# Shaping a minibinder against Helicobacter RsfS

How can a small helical protein cover a surface where oily side chains lie among charges and exposed backbone? This site on the ribosomal silencing factor RsfS from Helicobacter poses that problem: burying hydrophobic groups is favorable, but a polar group stripped of water needs a new partner. All structures and mutation effects described here come from computer predictions, not from measurements.

Target sequence: MNQRIETITALLDEKKAFDITHIDLSKTPYLVEDVIIATTLANKHALSLLDALKNTLKPLGEVFYQIDESNEEWIILDLGDLMIHLFTEECRKKFDLEGFLNTYKRESVHQNA

Starting binder, 73 residues: MSHMEQFREAAKELIGVPDSELKRKKRELLQLMFKLVREMAEELGLSTEEIVQTYKEMIEIFVAVLEERKREQ

Computed backbone of the complex, before any changes:
């Protein structure tokens, strides 16, 4: 939902995450409908963002089905049909999640037709 | 059975799942994905790059099964 995405991205921006990107995958075979990717400044900042997301979004009715914070360079939040990825800049470059996900957007348009 | 084989076997169960149960079963499989990746990372001492690659491989399996399920309908 657009309001859901706007609320999350505004919070991330307010808390100084950067390169905040929303990828709409609802017309693709991907496992969730939306992905939000943001870059963190440091591991401590990433943990602070995680706390802010939980404290703000849970009272608004969001359910955090899973949180993978075992690697502070890459934190994953599962909100059901939406996933949030918090990366350090270095980890974000290595993963290139945007490039990976964009392959599904191209396949959805060309190969499934 | 390796973690990847465990995930692949669990993912195949989605093929026969009726539409009314699909969202719940997808969430269960996603939870299993996180669990298995964490187990692999601890047991095998995976680097960040190896964890990332493992997630990508499991995601590819997940998507492939969802596509196969659509064909089976």
């Amino acid at each position: 939902m657009n309001q859901r995405i706007e609320t999350i991205t505004a919070l991330l921006d307010e808390k100084k995450a950067f390169d905040i990107t929303h990828i709409d995958l609802s017309k693709t075979p991907y496992l969730v409908e939306d992905v939000i990717i943001a870059t963190t400044l440091a591991n401590k900042h990433a943990l602070s963002l995680l706390d802010a997301l939980k404290n703000t979004l849970k009272p608004l009715g969001e359910v955090f089905y899973q949180i993978d914070e075992s690697n502070e360079e890459w934190i994953i939040l599962d909100l059901g049909d939406l996933m949030i990825h918090l990366f350090t800049e270095e980890c974000r470059k290595k993963f290139d999640l945007e490039g990976f996900l964009n392959t599904y957007k191209r396949e959805s348009v060309h190969q499934n037709a | 059975m390796s973690h990847m084989e465990q995930f692949r076997e669990a993912a195949k169960e989605l093929i026969g799942v009726p539409d009314s149960e699909l969202k719940r079963k997808k969430r269960e499989l996603l939870q299993l994905m996180f669990k298995l990746v964490r187990e692999m990372a601890e047991e095998l001492g995976l680097s960040t790059e190896e964890i990332v690659q493992t997630y990508k491989e499991m995601i590819e399996i997940f998507v492939a099964v969802l596509e196969e399920r659509k064909r089976e309908q």

The binder meets the target with its second and third helices. Each variant is made from, and compared with, the current lead, which is the best design so far. Mutations always refer to the binder.

## The beginning of helix 3

After E49V, does the binder hold the target more or less avidly? Apparently neither; predicted binding looks unchanged. Binder E49 forms a salt bridge with target K94, which valine only grazes, and binder I59 also loses touch with target L31. The charge pair seems dispensable, and the starting design remains the current lead.

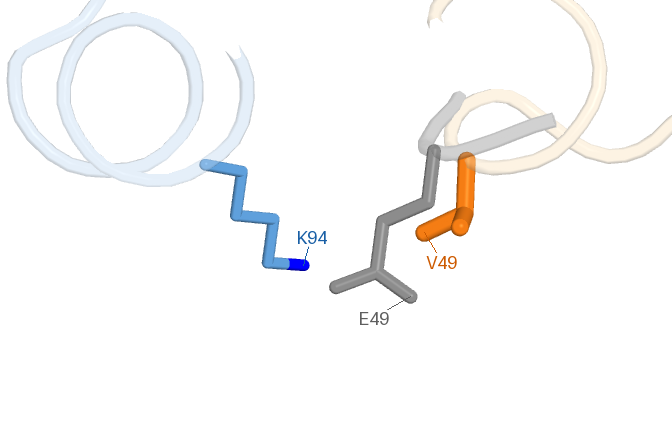
E49V beside target K94, with the old side chain in gray, the new one in orange and target residues in blue. Here and below, any dashes link polar atoms that lie close in one sampled model; the discussion ignores those that don't recur across predictions.

If we introduce T48S, does binding go down? No, it is predicted to rise sharply. Threonine hydrogen-bonds to target N71, whereas serine bonds to the backbone of target K93 and K94, perhaps fitting there more easily without the methyl group. The binder shifts, and its R27 gains contact with target V32 and a salt bridge to D78. Binder F34 leaves target Q66 and M83, and binder V52 leaves target W74. The benefit may come from this whole rearrangement. T48S is carried forward.

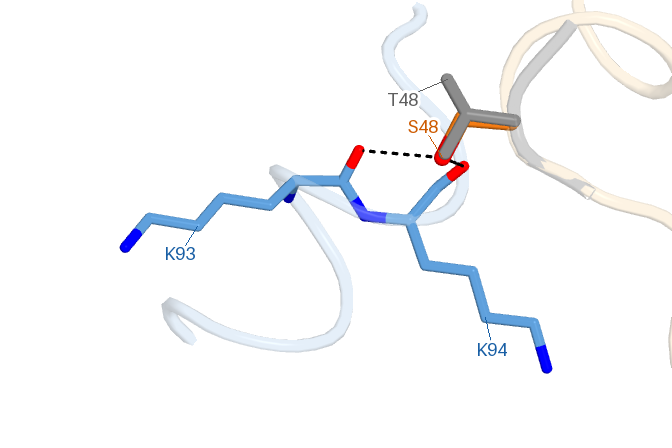
T48S with target K93 and K94, the old binder laid onto the new pose.

## Along the contact helices

What verdict describes the predicted effect of I59M on binding? None. Isoleucine, on helix 3, already rests against target Y30, F100 and Y104. The flexible methionine keeps these partners and adds target L31, but either side chain seems to cover the patch adequately. The current lead stands.

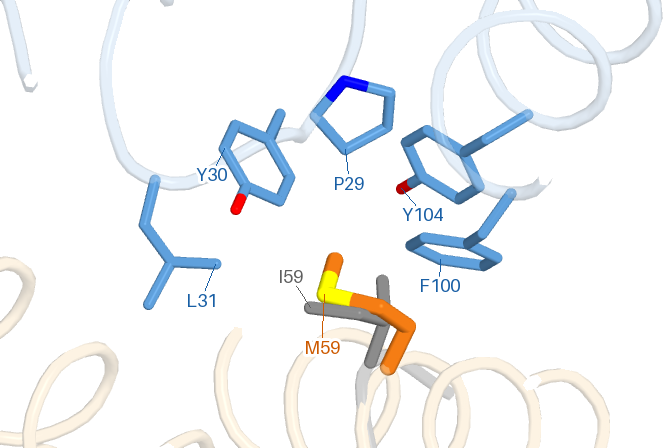
I59M among target P29, Y30, L31, F100 and Y104.

With K23Y+L30M+I51W+V63W, is the target bound more or less avidly? Far less avidly, the prediction suggests. Y23 exchanges a salt bridge with target D81 for contact with Y65. Binder M30 keeps target L31 and M83 but loses Y30 and V32. Binder W51 touches target F95 and F100 in place of K94 and F95, while binder W63 bonds to the backbone of target P29. Nearby helix 2 residues also lose contact with target L31 and V32. Added bulk may spoil the fit, though no single mutation can be blamed, and none is kept.

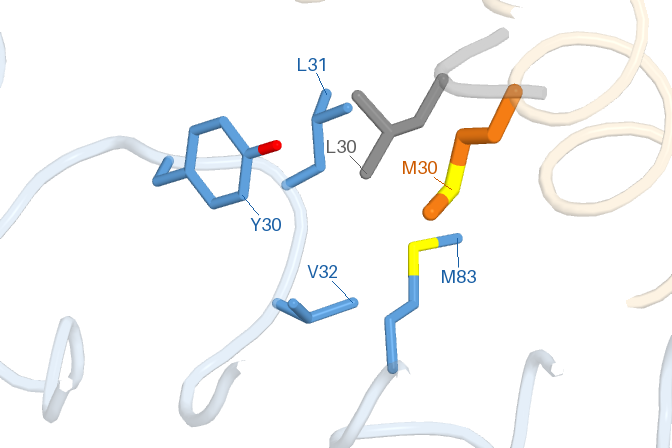
L30M with target Y30, L31, V32 and M83.

Does binding fall with K56R? No, it holds steady in the model. The lysine on helix 3 only brushes target F100, whereas arginine lies against that ring and forms a salt bridge with target E107. The added contacts bring no clear benefit, so the current lead keeps lysine.

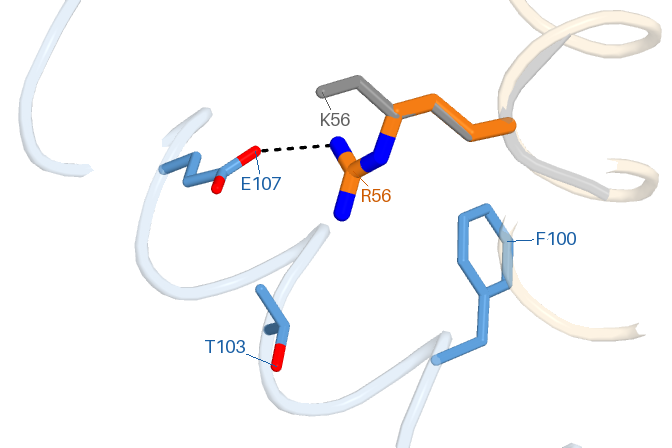
K56R near target F100, T103 and E107.

## Position 51 and the hydrophobic face

What is I51E expected to do to binding? Decline, and steeply. Isoleucine nestles against target K94 and F95, but glutamate leaves both and scarcely reaches target N71. The binder shifts, loosening its R27 from target V32 and D78. The cost of burying a charge beside an aromatic ring is a likely cause. Isoleucine stays.

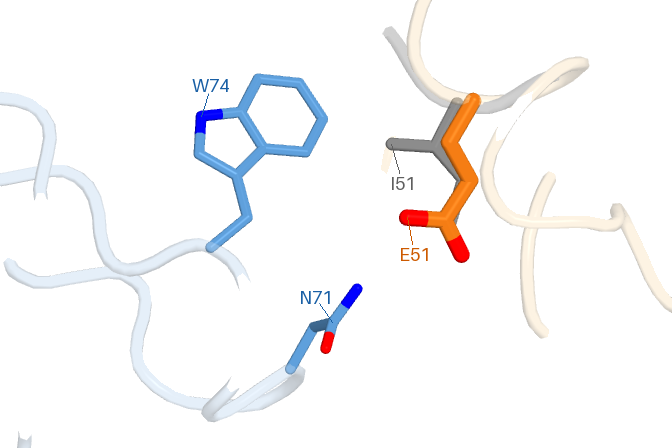
I51E with target N71 and W74, the old binder laid onto the new pose.

Does I51Y make binding more or less avid? Much less avid, by prediction. The binder adopts a different pose, with tyrosine hydrogen-bonding to target D68 and S70 and touching N71, away from isoleucine's partners K94 and F95. The large, polar-tipped ring probably fits the original spot poorly, and the variant is set aside.

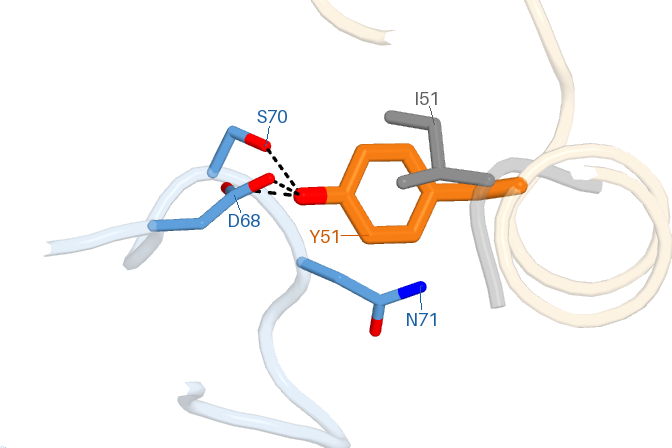
I51Y with target D68, S70 and N71, the old binder laid onto the new pose.

If we make L29Y+F34D+L46F+I59F, does binding go down? Yes, predicted binding drops heavily, and the current lead stands. The variant cannot be placed reliably, so only the old contacts are available. Binder L29 touches target L31, loop residue L46 skims target K94, and I59 meets the target's aromatic patch. Binder F34 covers target W74, I76, H85 and L97. Aspartate seems ill suited to that largely hydrophobic surface, but its effect is not isolated.

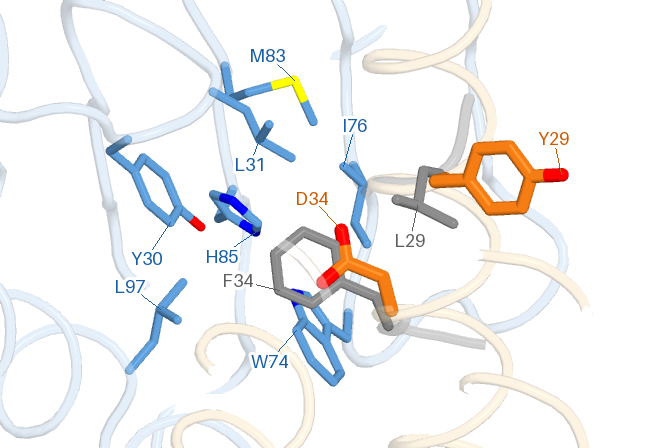
F34D and L29Y with target Y30, L31, W74, I76, M83, H85 and L97.

## The target's strands and aromatic patch

Which word sums up the modelled binding effect of Q31M+K56R+I59M+F62A? Improvement. On helix 2, M31 keeps glutamine's contacts with target Q66 and M83 and extends to D68 and I76. Binder R56 pairs with target E107, M59 adds target L31, and the small A62 nearly lets go of that leucine. Binder R27 also gains target M83.

K56R and I59M each change little alone, so broader coverage of the strands by M31 is a plausible explanation, although F62A or the combination could also be responsible. All four mutations enter the current lead.

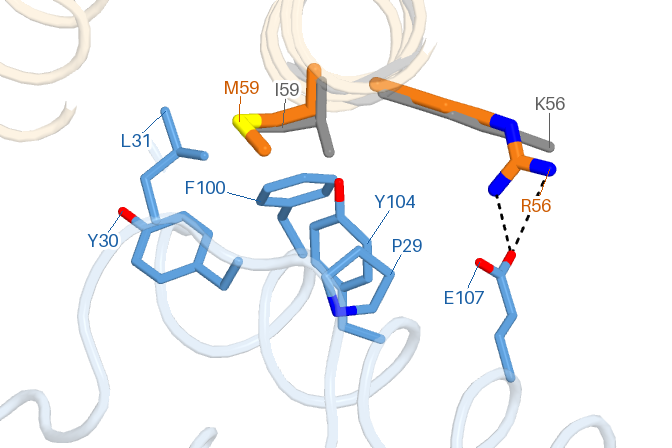
I59M and K56R with target P29, Y30, L31, F100, Y104 and E107.

After Y55F, does the binder grip more or less avidly? Neither, as far as the prediction shows. Removing this helix 3 hydroxyl costs a hydrogen bond to the backbone of target F95, and packing against F95 goes too. The ring still meets target L97 and F100, which may be enough. Tyrosine is retained.

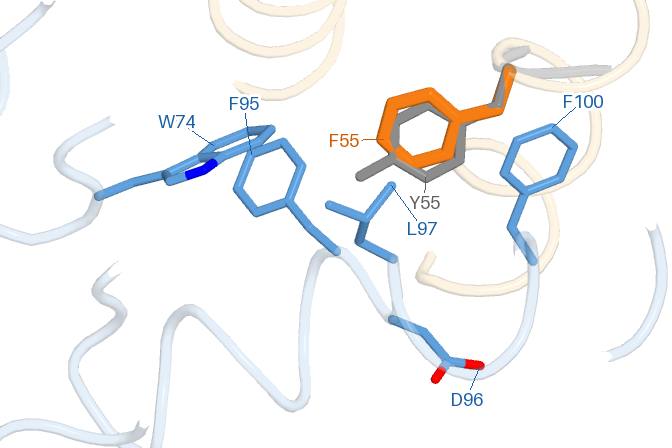
Y55F with target W74, F95, D96, L97 and F100.

Does introducing R56M lower binding? No, computed binding stays about level. Methionine gives up the salt bridge to target E107 and leans on target F100 and Y104 instead. As with K56R, the bridge appears to matter little. The current lead keeps arginine.

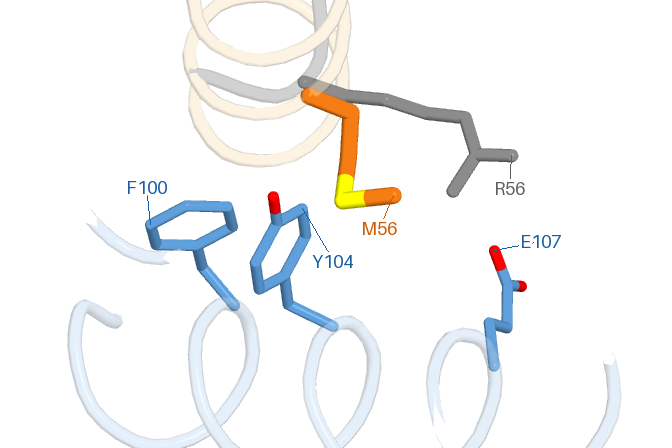
R56M beside target F100, Y104 and E107.

## Helix 2 and the region around target D78

What, is the predicted binding consequence of K26V+R27Q+R38V+R56Q? Decline. Binder V26 still touches target L31, and V38 still touches target W74 and F95. Q27 bonds to the backbone of target G80 but loses V32 and the D78 salt bridge, while Q56 trades target E107 for F100. Binder L30 also loses target Y30. Since R56M is tolerated, position 27 is a likelier cause than 56, though the valines may contribute. The set is dropped.

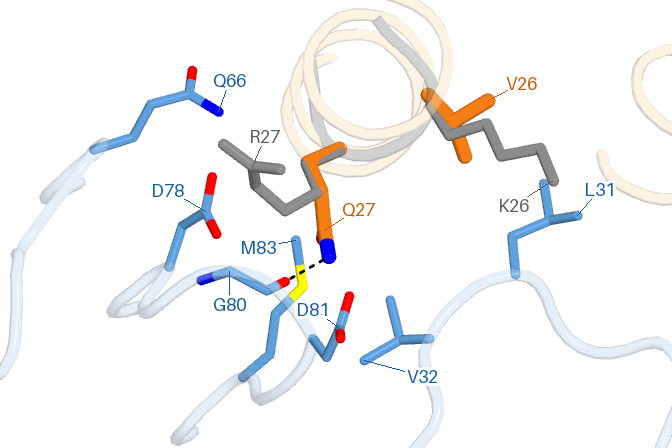
R27Q and K26V with target L31, V32, D78, G80 and M83.

Is binding more or less avid after R27F? Less avid, according to the model. Phenylalanine retains arginine's contacts with target V32, D78, G80 and M83 and adds D81, but cannot form the salt bridge to D78. This single mutation suggests that covering an acidic patch is no substitute for pairing with its charge. Arginine stays.

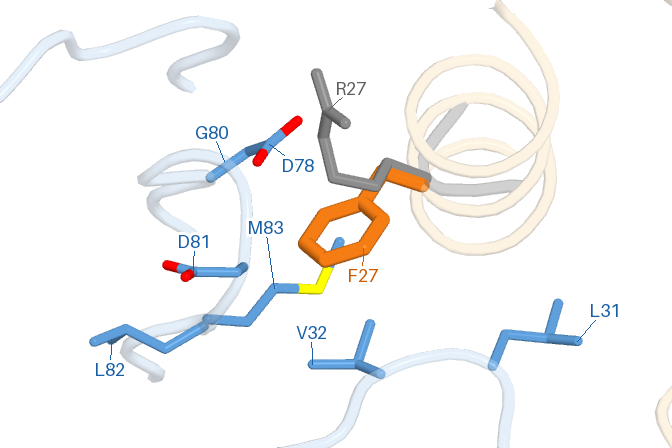
R27F with target V32, D78, G80, D81 and M83.

If we introduce R27K+F34L+V37R+R56Y, does binding drop? Yes, the predicted fall is large. K27 lies by target Y65 and G80 without the D78 bridge. Binder L34 meets target Q66 and I76, abandoning W74, H85 and L97. Position 37 leaves target F95 to pair with D68 and bond to the W74 backbone, and Y56 swaps target E107 for F95 and F100. The binder shifts, pulling its L30 off target Y30, L31 and V32. The new polar contacts apparently cannot offset these losses, and the current lead is unchanged.

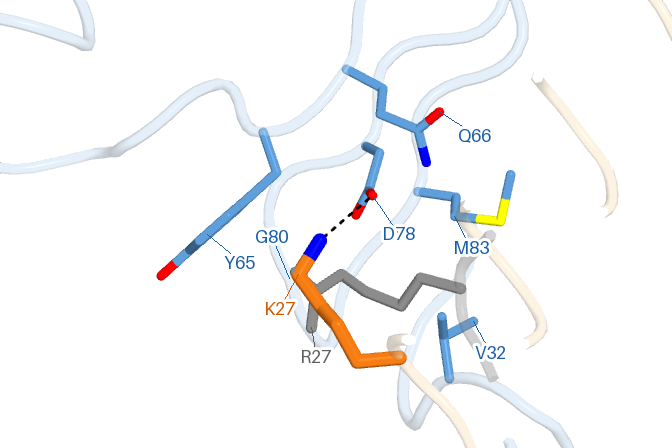
R27K with target V32, Y65, Q66, D78, G80 and M83.

## Across both helices

What verdict captures the expected effect of L30A+L46I+I51Q+R56K on binding? Decline. The short A30 reaches target L31 and M83 but no longer Y30 or V32, and I46 loses a faint contact with target K94. Binder Q51 still meets target F95 and bonds to the K94 backbone, while K56 preserves the bridge to target E107. Binder S48 loses its bond to target K93. Thinner hydrophobic packing at positions 30 and 51 may be responsible. None of these mutations is kept.

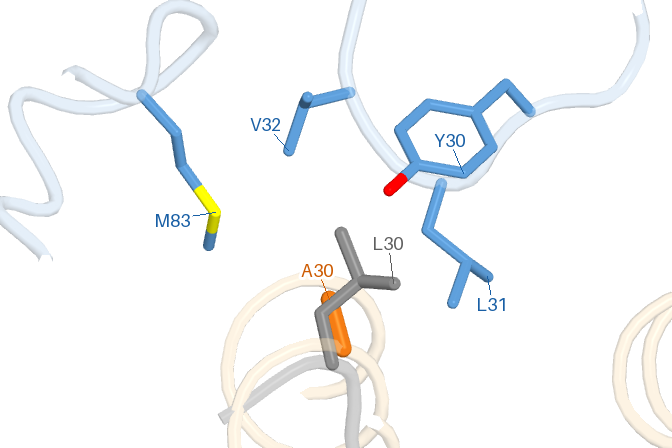
L30A with target Y30, L31, V32 and M83.

After R27K+R38D+S48T+Y55E, is the target held more or less avidly? Far less avidly, it seems from the prediction. Here K27 preserves arginine's contacts, including the bridge to target D78. Binder D38 bonds to target N71 but puts an acid against W74 and F95. Binder E55 keeps only target F100, losing F95 and L97, and T48 bonds to the backbone of target K94 but not K93. Acids on the aromatic surface and the reversal of T48S are both plausible causes. The current lead stands.

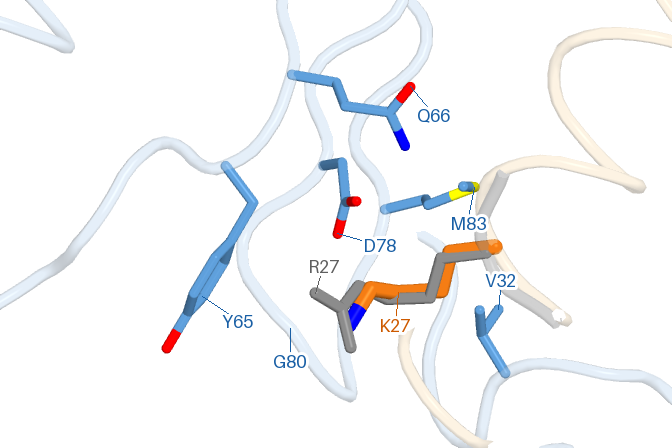
R27K among target V32, Y65, Q66, D78, G80 and M83.

## The whole interface

The best design overall carries Q31M+T48S+K56R+I59M+F62A. It is predicted to bind far better than the start, with a confidently modelled interface.

Final sequence: MSHMEQFREAAKELIGVPDSELKRKKRELLMLMFKLVREMAEELGLSSEEIVQTYREMMEIAVAVLEERKREQ

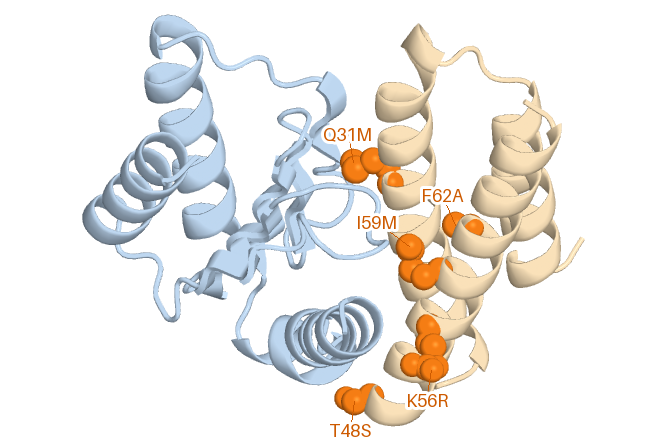
The final complex, with the target in pale blue, the binder in pale orange and side chains that differ from the start as orange spheres.

On helix 2, the predictions favor a positive side chain at position 27 that reaches target D78, as arginine does. Beside it they favor a hydrophobic run: leucine at 30 against the target's Y30 to V32 loop, methionine at 31 across its strands, and phenylalanine at 34 over its W74 and I76. Support for these three comes only from combined mutations.

On helix 3, they favor serine at 48 for bonding to the target backbone, and a compact hydrophobic residue such as isoleucine at 51 against target K94 and F95. Tyrosine or phenylalanine serves at 55, and isoleucine or methionine at 59. Salt bridges from positions 49 and 56 appear optional.

The predictions argue against an acid or a bulky ring at 51 and against losing the charge at 27. Less directly, they disfavor acids at 34, 38 and 55, where the binder faces the target's aromatic side chains.